The site on this Burkholderiales aminoacyl-tRNA synthetase posed a mixed chemical problem. Three glutamates lay in one short stretch of chain, close to aromatic side chains, so an antibody had to cover nonpolar surface while accommodating charges that are costly to remove from water.

Target sequence: MRMNDQEYFRSCIAKERHLAQLLGHQHIEECYESAGTLWDNAQALPQWTRDWGACGSLMTRFGITVVYGKESGQPETSFATMGSTVVHFADHPNRDRAVMFGIVREVVFLLEHGKAAKAAPETSSGLS

Starting antibody variable domains: VH: EVQLVQSGAEVKKPGSSVKVSCKASGGSLRNDVFSWVRQAPGQGLEWMGVIFPKYGITDYAQKFQGRVTITADESTSTAYMELSSLRSEDTAVYYCARYGLGPGGYLFDYWGQGTLVTVSS VL: NFMLTQPHSVSESPGKTVTISCTRSSGNIGDYSVQWYQQRPGSAPTTVIYRTKYRPSGVPDRFSGSIDSSSNSASLTISGLKTEDEADYYCQSGDLLRLVRVFGGGTKLTVL

Predicted structure:
């Protein structure tokens, strides 16, 4: 059964806060009045689970591929995968929110496990 | 220019309901947060509840849970607050406040002029 | 839920500095934005500080906001106090995860 809208909103904010912490933001203020915007001092943090522009930047930075699938016997696609992450559209308000949430969840997974696997500093030559 | 214009003063009997409107000019209210705040004569500000139209969610102060309903109509750019089962202690000025993000990510807010609701027998 | 506690009144002379405190009962005050409102008699409130330390356009720079994590409090500081600053001042904060907003009880500032 899908979360109600308040629970879903809170889970999105929690995921965005977690991602921001993994990206190095140490002082995160939430602002109730700005529709749940998270802030690091004067910098408004991107709304990665709610804004395609922000989410799209994550996709390119971390090389996230989204693959759409359908369950057996269904006429339309019902889920998407991105690496180790699977999201079912029925668990989210709509497809856009489902895919953005999944991308963020996969990026969090990569940061948590990629950090543990890294042995040396990255260089630009290592990324080309 | 963004302004909030509230409906006019009302005199109500105990046990009845009141619905106060708050019309926003200057754009869509979808991405903004709307709060309702009241102030009884000689008293402080008291938060009643909030609506986030973009997400379709509302929340109410525990004191008003069950008596207050906050809605928004995006087509008319109007927020509403309805308070039922009125008592004399509900006599107050009722304010709406609109919060949003401006260019560059700064927070802005606008307050309506206030609506006096008097509850008397 | 949480509470915001303010002193009931403060007073100070013109030209001096006054600080109004706002103590949060639970949750780290630095994790949530704090707004400060000025209200003169018969008027709607106006914002003098948002997001803990920022001034809206048109608010004099003698108004400033800060936090103290050790006491879990926010402060509104008004320097170069003017008689026009005499008003009621309210802090306000929230908890996004519970979608709750709270006002402090208000502080009457008297400028003598």
């Amino acid at each position: 059964m899908r979360m109600n809208d308040q629970e879903y909103f809170r889970s999105c904010i929690a995921k965005e806060r977690h991602l921001a912490q993994l990206l190095g933001h140490q002082h995160i203020e939430e602002c109730y009045e700005s529709a749940g915007t998270l802030w690091d001092n004067a910098q408004a943090l991107p709304q990665w689970t709610r804004d395609w522009g922000a989410c799209g930047s994550l996709m390119t930075r971390f090389g996230i591929t989204v693959v759409y699938g359908k369950e057996s016997g269904q006429p339309e696609t019902s889920f998407a995968t991105m690496g180790s992450t699977v999201v079912h559209f029925a668990d989210h308000p709509n497809r856009d929110r489902a895919v953005m949430f999944g991308i963020v969840r996969e990026v969090v997974f990569l940061l948590e496990h990629g950090k543990a696997a890294k042995a040396a500093p990255e260089t630009s030559s290592g990324l080309s | 220019e963004v302004q909030l214009v509230q409906s006019g003063a009302e005199v109500k009997k105990p046990g009845s309901s009141v619905k106060v409107s708050c019309k926003a000019s200057g754009g869509s209210l979808r991405n903004d947060v709307f709060s309702w705040v009241r102030q009884a004569p000689g008293q402080g500000l008291e938060w009643m509840g909030v609506i986030f139209p973009k997400y379709g969610i509302t929340d109410y102060a525990q004191k008003f849970q069950g008596r207050v309903t906050i809605t928004a109509d995006e087509s008319t750019s109007t927020a509403y607050m309805e308070l039922s089962s009125l008592r004399s202690e509900d006599t107050a000025v009722y304010y709406c406040a609109r919060y949003g993000l401006g260019p560059g990510g700064y927070l802005f807010d606008y307050w309506g002029q206030g609506t006096l609701v008097t509850v008397s027998s | 839920n949480f509470m915001l506690t303010q002193p009931h009144s403060v007073s100070e002379s013109p030209g001096k500095t006054v600080t109004i405190s706002c103590t949060r009962s639970s949750g780290n005050i630095g994790d949530y934005s704090v707004q400060w409102y000025q209200q003169r008699p018969g008027s709607a409130p106006t914002t003098v500080i948002y997001r803990t330390k920022y001034r809206p356009s048109g608010v004099p720079d003698r108004f400033s906001g800060s936090i103290d994590s050790s006491s879990n409090s926010a402060s509104l500081t008004i320097s170069g106090l003017k008689t026009e600053d005499e008003a009621d001042y309210y802090c306000q904060s929230g908890d996004l995860l519970r979608l709750v907003r709270v006002f402090g009880g208000g502080t009457k500032l008297t400028v003598l």

All structures and binding effects described here were predicted by computation, not measured. Residues are numbered sequentially along each chain, and each mutant was compared with its parent, the best design up to that point.

## Mutant 1

With light-chain Arg51 to Glu and Arg101 to Gln, the predicted interface was worse than the parent's. The arginines had formed salt bridges with target Glu29 and Glu33, respectively. No reliable pose emerged, so repulsion between the new glutamate and target Glu29 was only a plausible explanation.

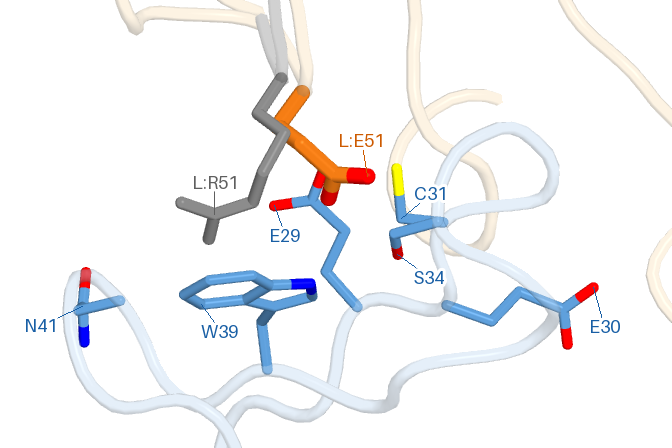
Light-chain Arg51 to Glu, overlaid on the parent's pose near target Glu29, Trp39 and Asn41, with the old side chain gray, the new orange and the target blue. These views use one predicted model apiece and draw its polar contacts as dashes; the text follows the consensus of the predictions, so the two can differ.

## Mutant 2

Light-chain Arg51 to Tyr and Leu99 to Met sent predicted affinity sharply down. Tyrosine could not replace the salt bridge to target Glu29, and the leucine had packed against target Gln6 and Tyr32. The mutant's placement was uncertain, and either change could have mattered.

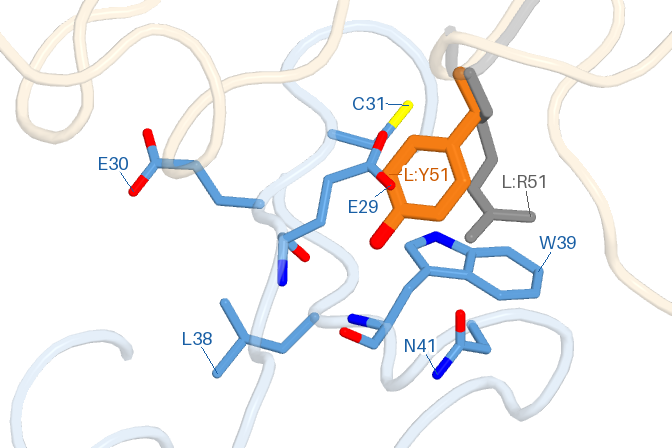
Light-chain Arg51 to Tyr, overlaid on the parent's pose near target Glu29 and Trp39.

## Mutant 3

With the parent as baseline, light-chain Ser33 to Asn and Val100 to Pro greatly lowered predicted affinity. The serine had shared a backbone hydrogen bond with target Glu30, while the valine had no steady contact. Asparagine may have crowded the target strand, or proline distorted its own loop, but no dependable structure settled this.

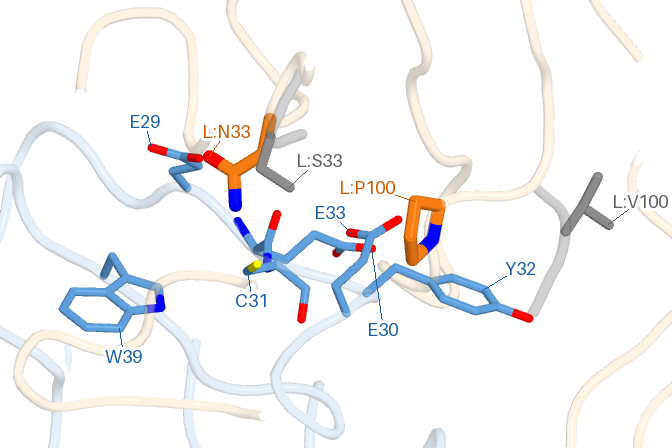
Light-chain Ser33 to Asn and Val100 to Pro, overlaid on the parent's pose along target Glu29 through Glu33.

## Mutant 4

For heavy-chain Tyr99 to Asn with light-chain Val100 to Ile, computed binding moved steeply downward. The tyrosine had rested against target Glu33, which a shorter side chain might not reach. The new contacts could not be assigned.

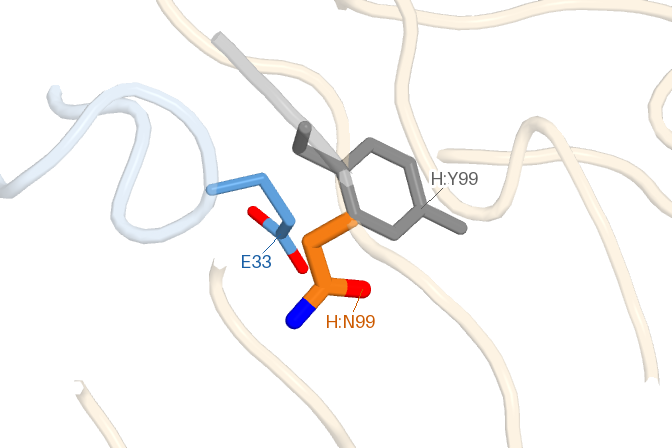
Heavy-chain Tyr99 to Asn beside target Glu33.

## Mutant 5

Heavy-chain Leu107 to Phe and light-chain Thr52 to Phe seemed to hurt predicted binding badly. The leucine had packed against target Glu33 and Ser34, and the threonine had grazed Glu29. The rings may have been too bulky, although the pose remained unresolved.

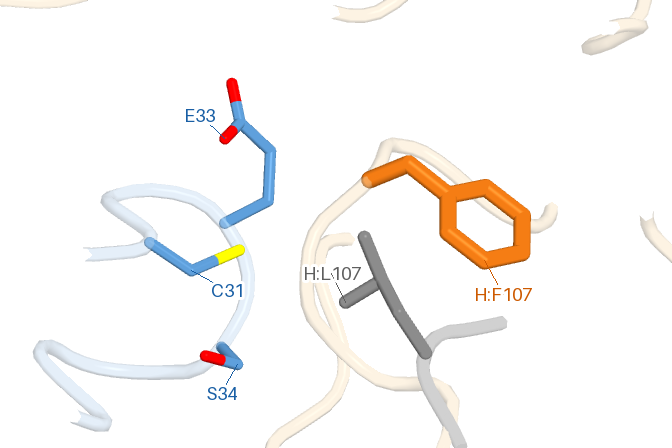
Heavy-chain Leu107 to Phe, overlaid on the parent's pose near target Glu33 and Ser34.

## Mutant 6

Heavy-chain Gly105 to Glu and light-chain Arg51 to Phe gave a far worse predicted interface, with no trustworthy pose. The glycine had just reached target Trp39. Adding an acid while removing the partner of target Glu29 probably suited this acidic surface poorly.

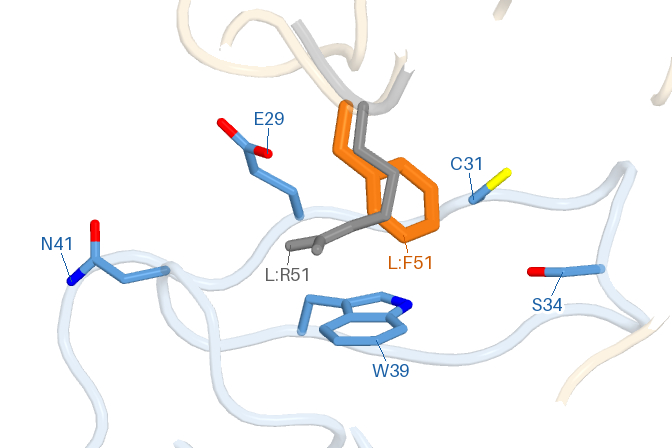
Light-chain Arg51 to Phe near target Glu29, Cys31 and Trp39.

## Mutant 7

After light-chain Ser33 to Trp and Thr52 to His, predicted affinity fell steeply. The serine had fitted against target Glu29 and Cys31, where tryptophan probably lacked room. The complex was too uncertain to confirm this or exclude a cost from histidine.

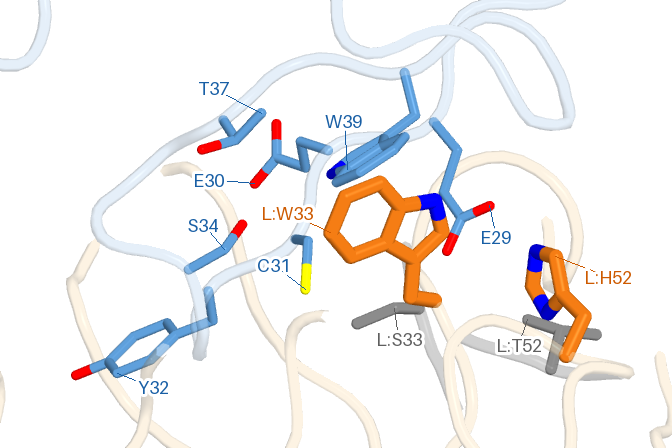
Light-chain Ser33 to Trp and Thr52 to His, overlaid on the parent's pose near target Glu29, Glu30 and Cys31.

## Mutant 8

Relative to the parent, heavy-chain Gly100 to Asn and light-chain Leu97 to His lowered predicted affinity. Asparagine, like glycine, only brushed target Glu33. Histidine lost the leucine's packing and backbone hydrogen bond with target Arg10, and neighboring light-chain Leu96 lost its bond to target Glu30, suggesting a shifted loop.

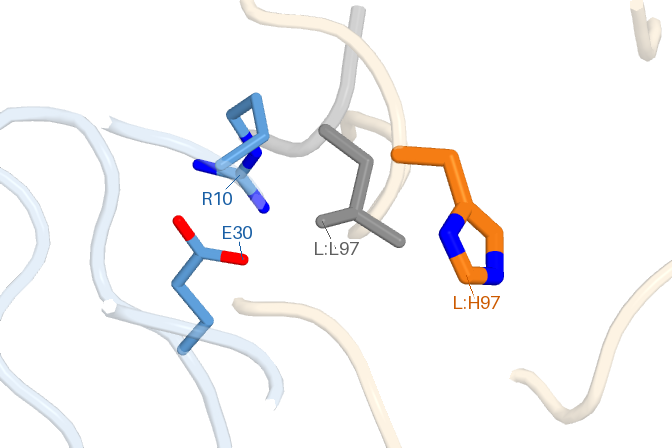
Light-chain Leu97 to His near target Arg10 and Glu30.

## Mutant 9

Heavy-chain Tyr106 to Lys and light-chain Asp31 to Ser moved predicted binding upward, and this mutant became the parent. The contacts did not explain the gain: serine kept the backbone hydrogen bond to target Glu30, and neither tyrosine nor lysine touched the target steadily. Both mutations shifted net charge toward positive, which may have suited the site's glutamates.

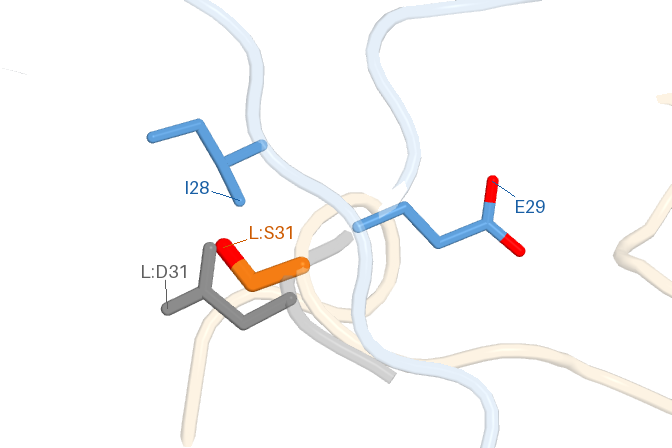
Light-chain Asp31 to Ser near target Ile28 and Glu29.

## Mutant 10

Light-chain Ser33 to Asp and Gln92 to Asn appeared to weaken modelled binding. Aspartate gave up the serine's backbone bond to target Glu30 and placed a presumably repulsive charge near target Glu33. The shorter asparagine lost a faint contact with that same Glu33.

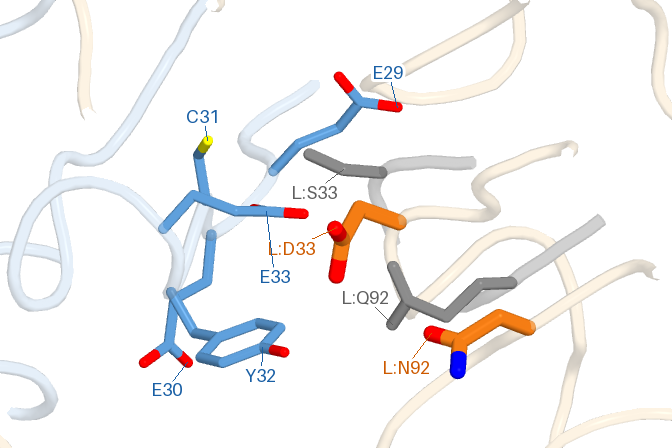
Light-chain Ser33 to Asp and Gln92 to Asn along target Glu29 through Glu33.

## Mutant 11

With heavy-chain Tyr99 to Glu and light-chain Gly30 to Ala, the interface was predicted to be worse than the parent's. The new glutamate still packed against target Glu33 but brought like charges together, the likelier cause. Alanine, like glycine, scarcely touched target Glu29.

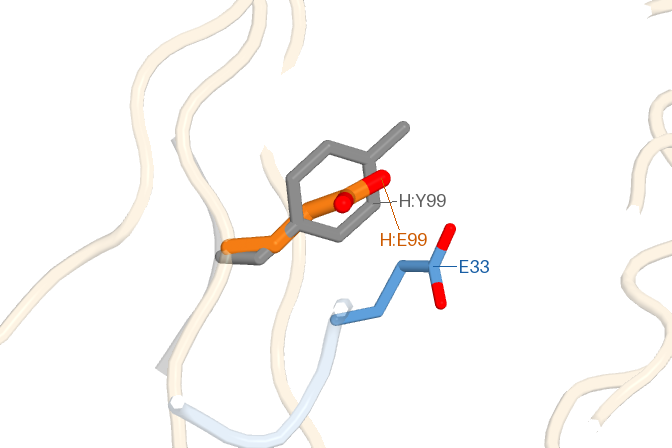
Heavy-chain Tyr99 to Glu beside target Glu33.

## Mutant 12

Heavy-chain Phe52 to Ile and light-chain Thr52 to Ser sent predicted affinity up, and both were carried forward. Phenylalanine had packed against target Phe9, whereas isoleucine met target Tyr32. Serine retained a glancing contact with target Glu29. The branched side chain may have fitted better, though its effect was not isolated.

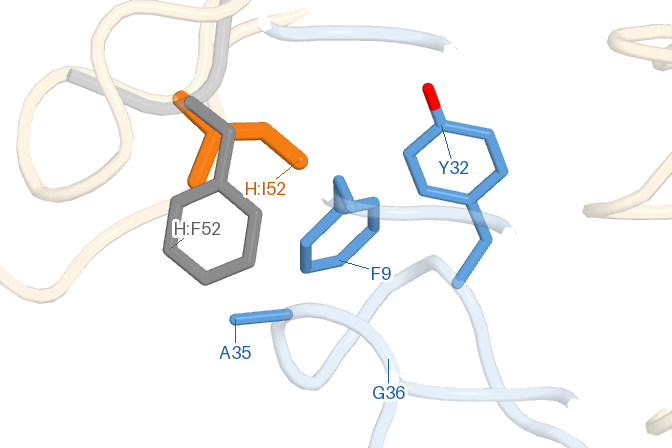
Heavy-chain Phe52 to Ile near target Phe9, Tyr32 and Ala35.

## Mutant 13

Against this new parent, light-chain Ser31 to Leu and Tyr32 to Ser lowered computed affinity. Both positions let go of target Glu30, the first losing a backbone hydrogen bond and the second its packing. A new salt bridge from heavy-chain Asp59 to target Arg10 apparently did not compensate.

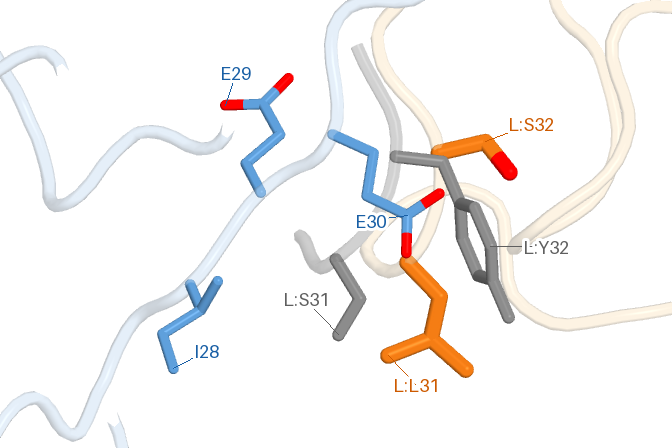
Light-chain Ser31 to Leu and Tyr32 to Ser near target Ile28, Glu29 and Glu30.

## Mutant 14

Heavy-chain Val33 to Leu and light-chain Tyr54 to Trp moved predicted binding in neither direction, and the parent was retained. Leucine left target Glu33 and Ala35 for target Tyr32, which lost its contact with heavy-chain Ile52. Tryptophan packed more fully against target Ala42. Gains and losses may have cancelled.

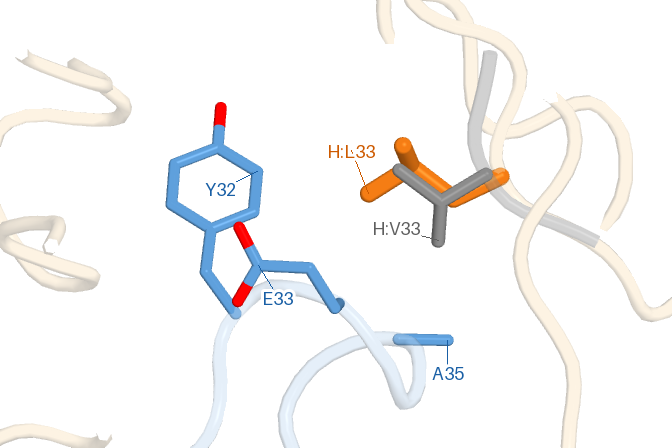
Heavy-chain Val33 to Leu near target Tyr32, Glu33 and Ala35.

## Mutant 15

Heavy-chain Leu107 to Thr and light-chain Tyr32 to Ser seemed to damage predicted binding severely. Leucine had covered target Glu33 and Ser34, but threonine only brushed Ser34, and serine lost the packing against target Glu30. Three other heavy-chain residues also lost contacts, suggesting a broadly loosened interface.

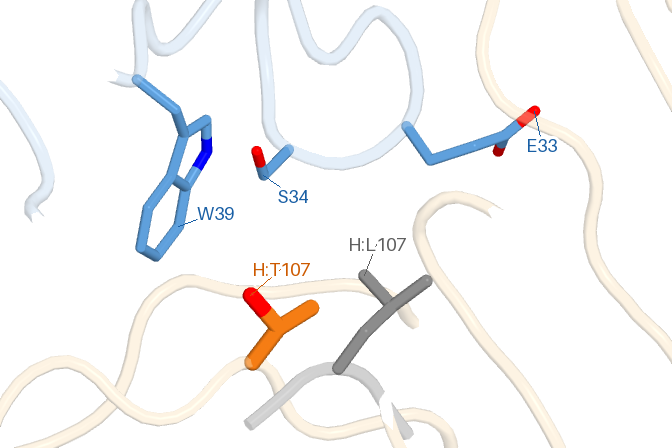
Heavy-chain Leu107 to Thr near target Glu33, Ser34 and Trp39.

## Mutant 16

Heavy-chain Ile57 to Leu and light-chain Asp95 to Glu gave a predicted interface about equal to the parent's, and neither was kept. Leucine extended the packing from target Phe9 to Asp5 and Gln6, while glutamate avoided the aspartate's close approach to target Glu30. Lost backbone hydrogen bonds to target Gln6 and Glu30 may have offset these changes.

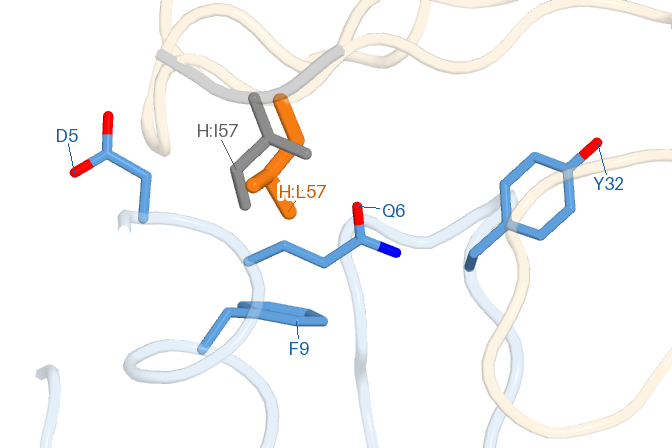
Heavy-chain Ile57 to Leu near target Asp5, Gln6 and Phe9.

## Mutant 17

With heavy-chain Asp59 to Thr and light-chain Arg101 to Val, predicted affinity went up, and both were kept. Threonine preserved a hydrogen bond to target Tyr32 and traded one to Gln6 for packing. Valine still packed against target Tyr32 but gave up the salt bridge to Glu33, which was thus dispensable in this setting. A new hydrogen bond from light-chain Ser33 to target Glu29 may have helped, but neither mutation could be credited alone.

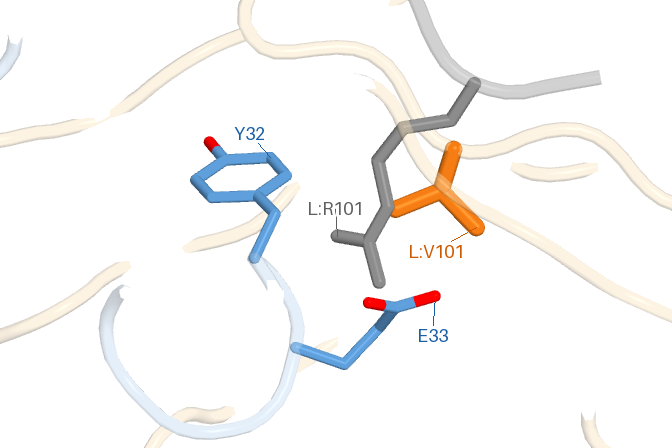
Light-chain Arg101 to Val near target Tyr32 and Glu33.

## What the predictions favored

Mutant 17 ranked highest, with predicted binding far better than the starting design's. It carried heavy-chain Ile52, Thr59 and Lys106, and light-chain Ser31, Ser52 and Val101.

Final sequence: VH: EVQLVQSGAEVKKPGSSVKVSCKASGGSLRNDVFSWVRQAPGQGLEWMGVIIPKYGITTYAQKFQGRVTITADESTSTAYMELSSLRSEDTAVYYCARYGLGPGGKLFDYWGQGTLVTVSS VL: NFMLTQPHSVSESPGKTVTISCTRSSGNIGSYSVQWYQQRPGSAPTTVIYRSKYRPSGVPDRFSGSIDSSSNSASLTISGLKTEDEADYYCQSGDLLRLVVVFGGGTKLTVL

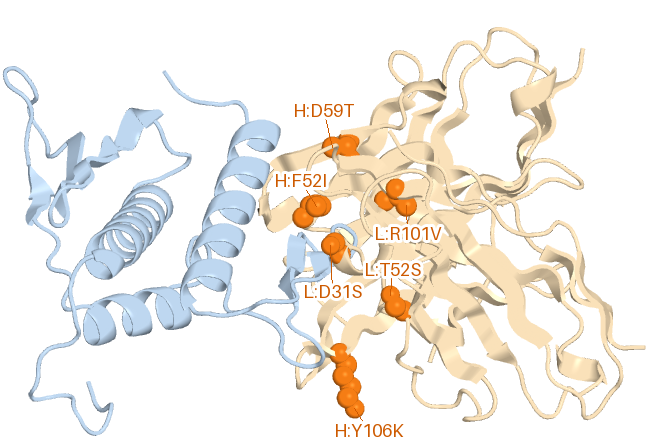
The final complex, with the target pale blue, the antibody pale orange and side chains that differ from the start as orange spheres.

Along the target's acidic strand, the predictions favored light-chain Arg51 paired with target Glu29. They also favored small, neutral serines at light-chain positions 31 and 33, whose backbones bonded to target Glu30, with light-chain Tyr32 packed alongside. Target Glu33 and Ser34 were served by neutral partners: a hydrogen bond from light-chain Gln92 and packing from heavy-chain Tyr99, Leu101 and Leu107.

Around target Phe9 and Tyr32, the favored surface was largely aliphatic, comprising heavy-chain Val50, Ile52 and Ile57 and light-chain Leu96, Leu99 and Val101. Heavy-chain Tyr55 and Thr59 added hydrogen bonds.

Because the mutations came in pairs, preferences at single positions remained inferences. On that footing, the predictions argued against placing new acids near the target's glutamates, replacing light-chain Arg51, enlarging light-chain Ser33, resizing heavy-chain Leu107, or removing the rings of heavy-chain Tyr99 and light-chain Tyr32.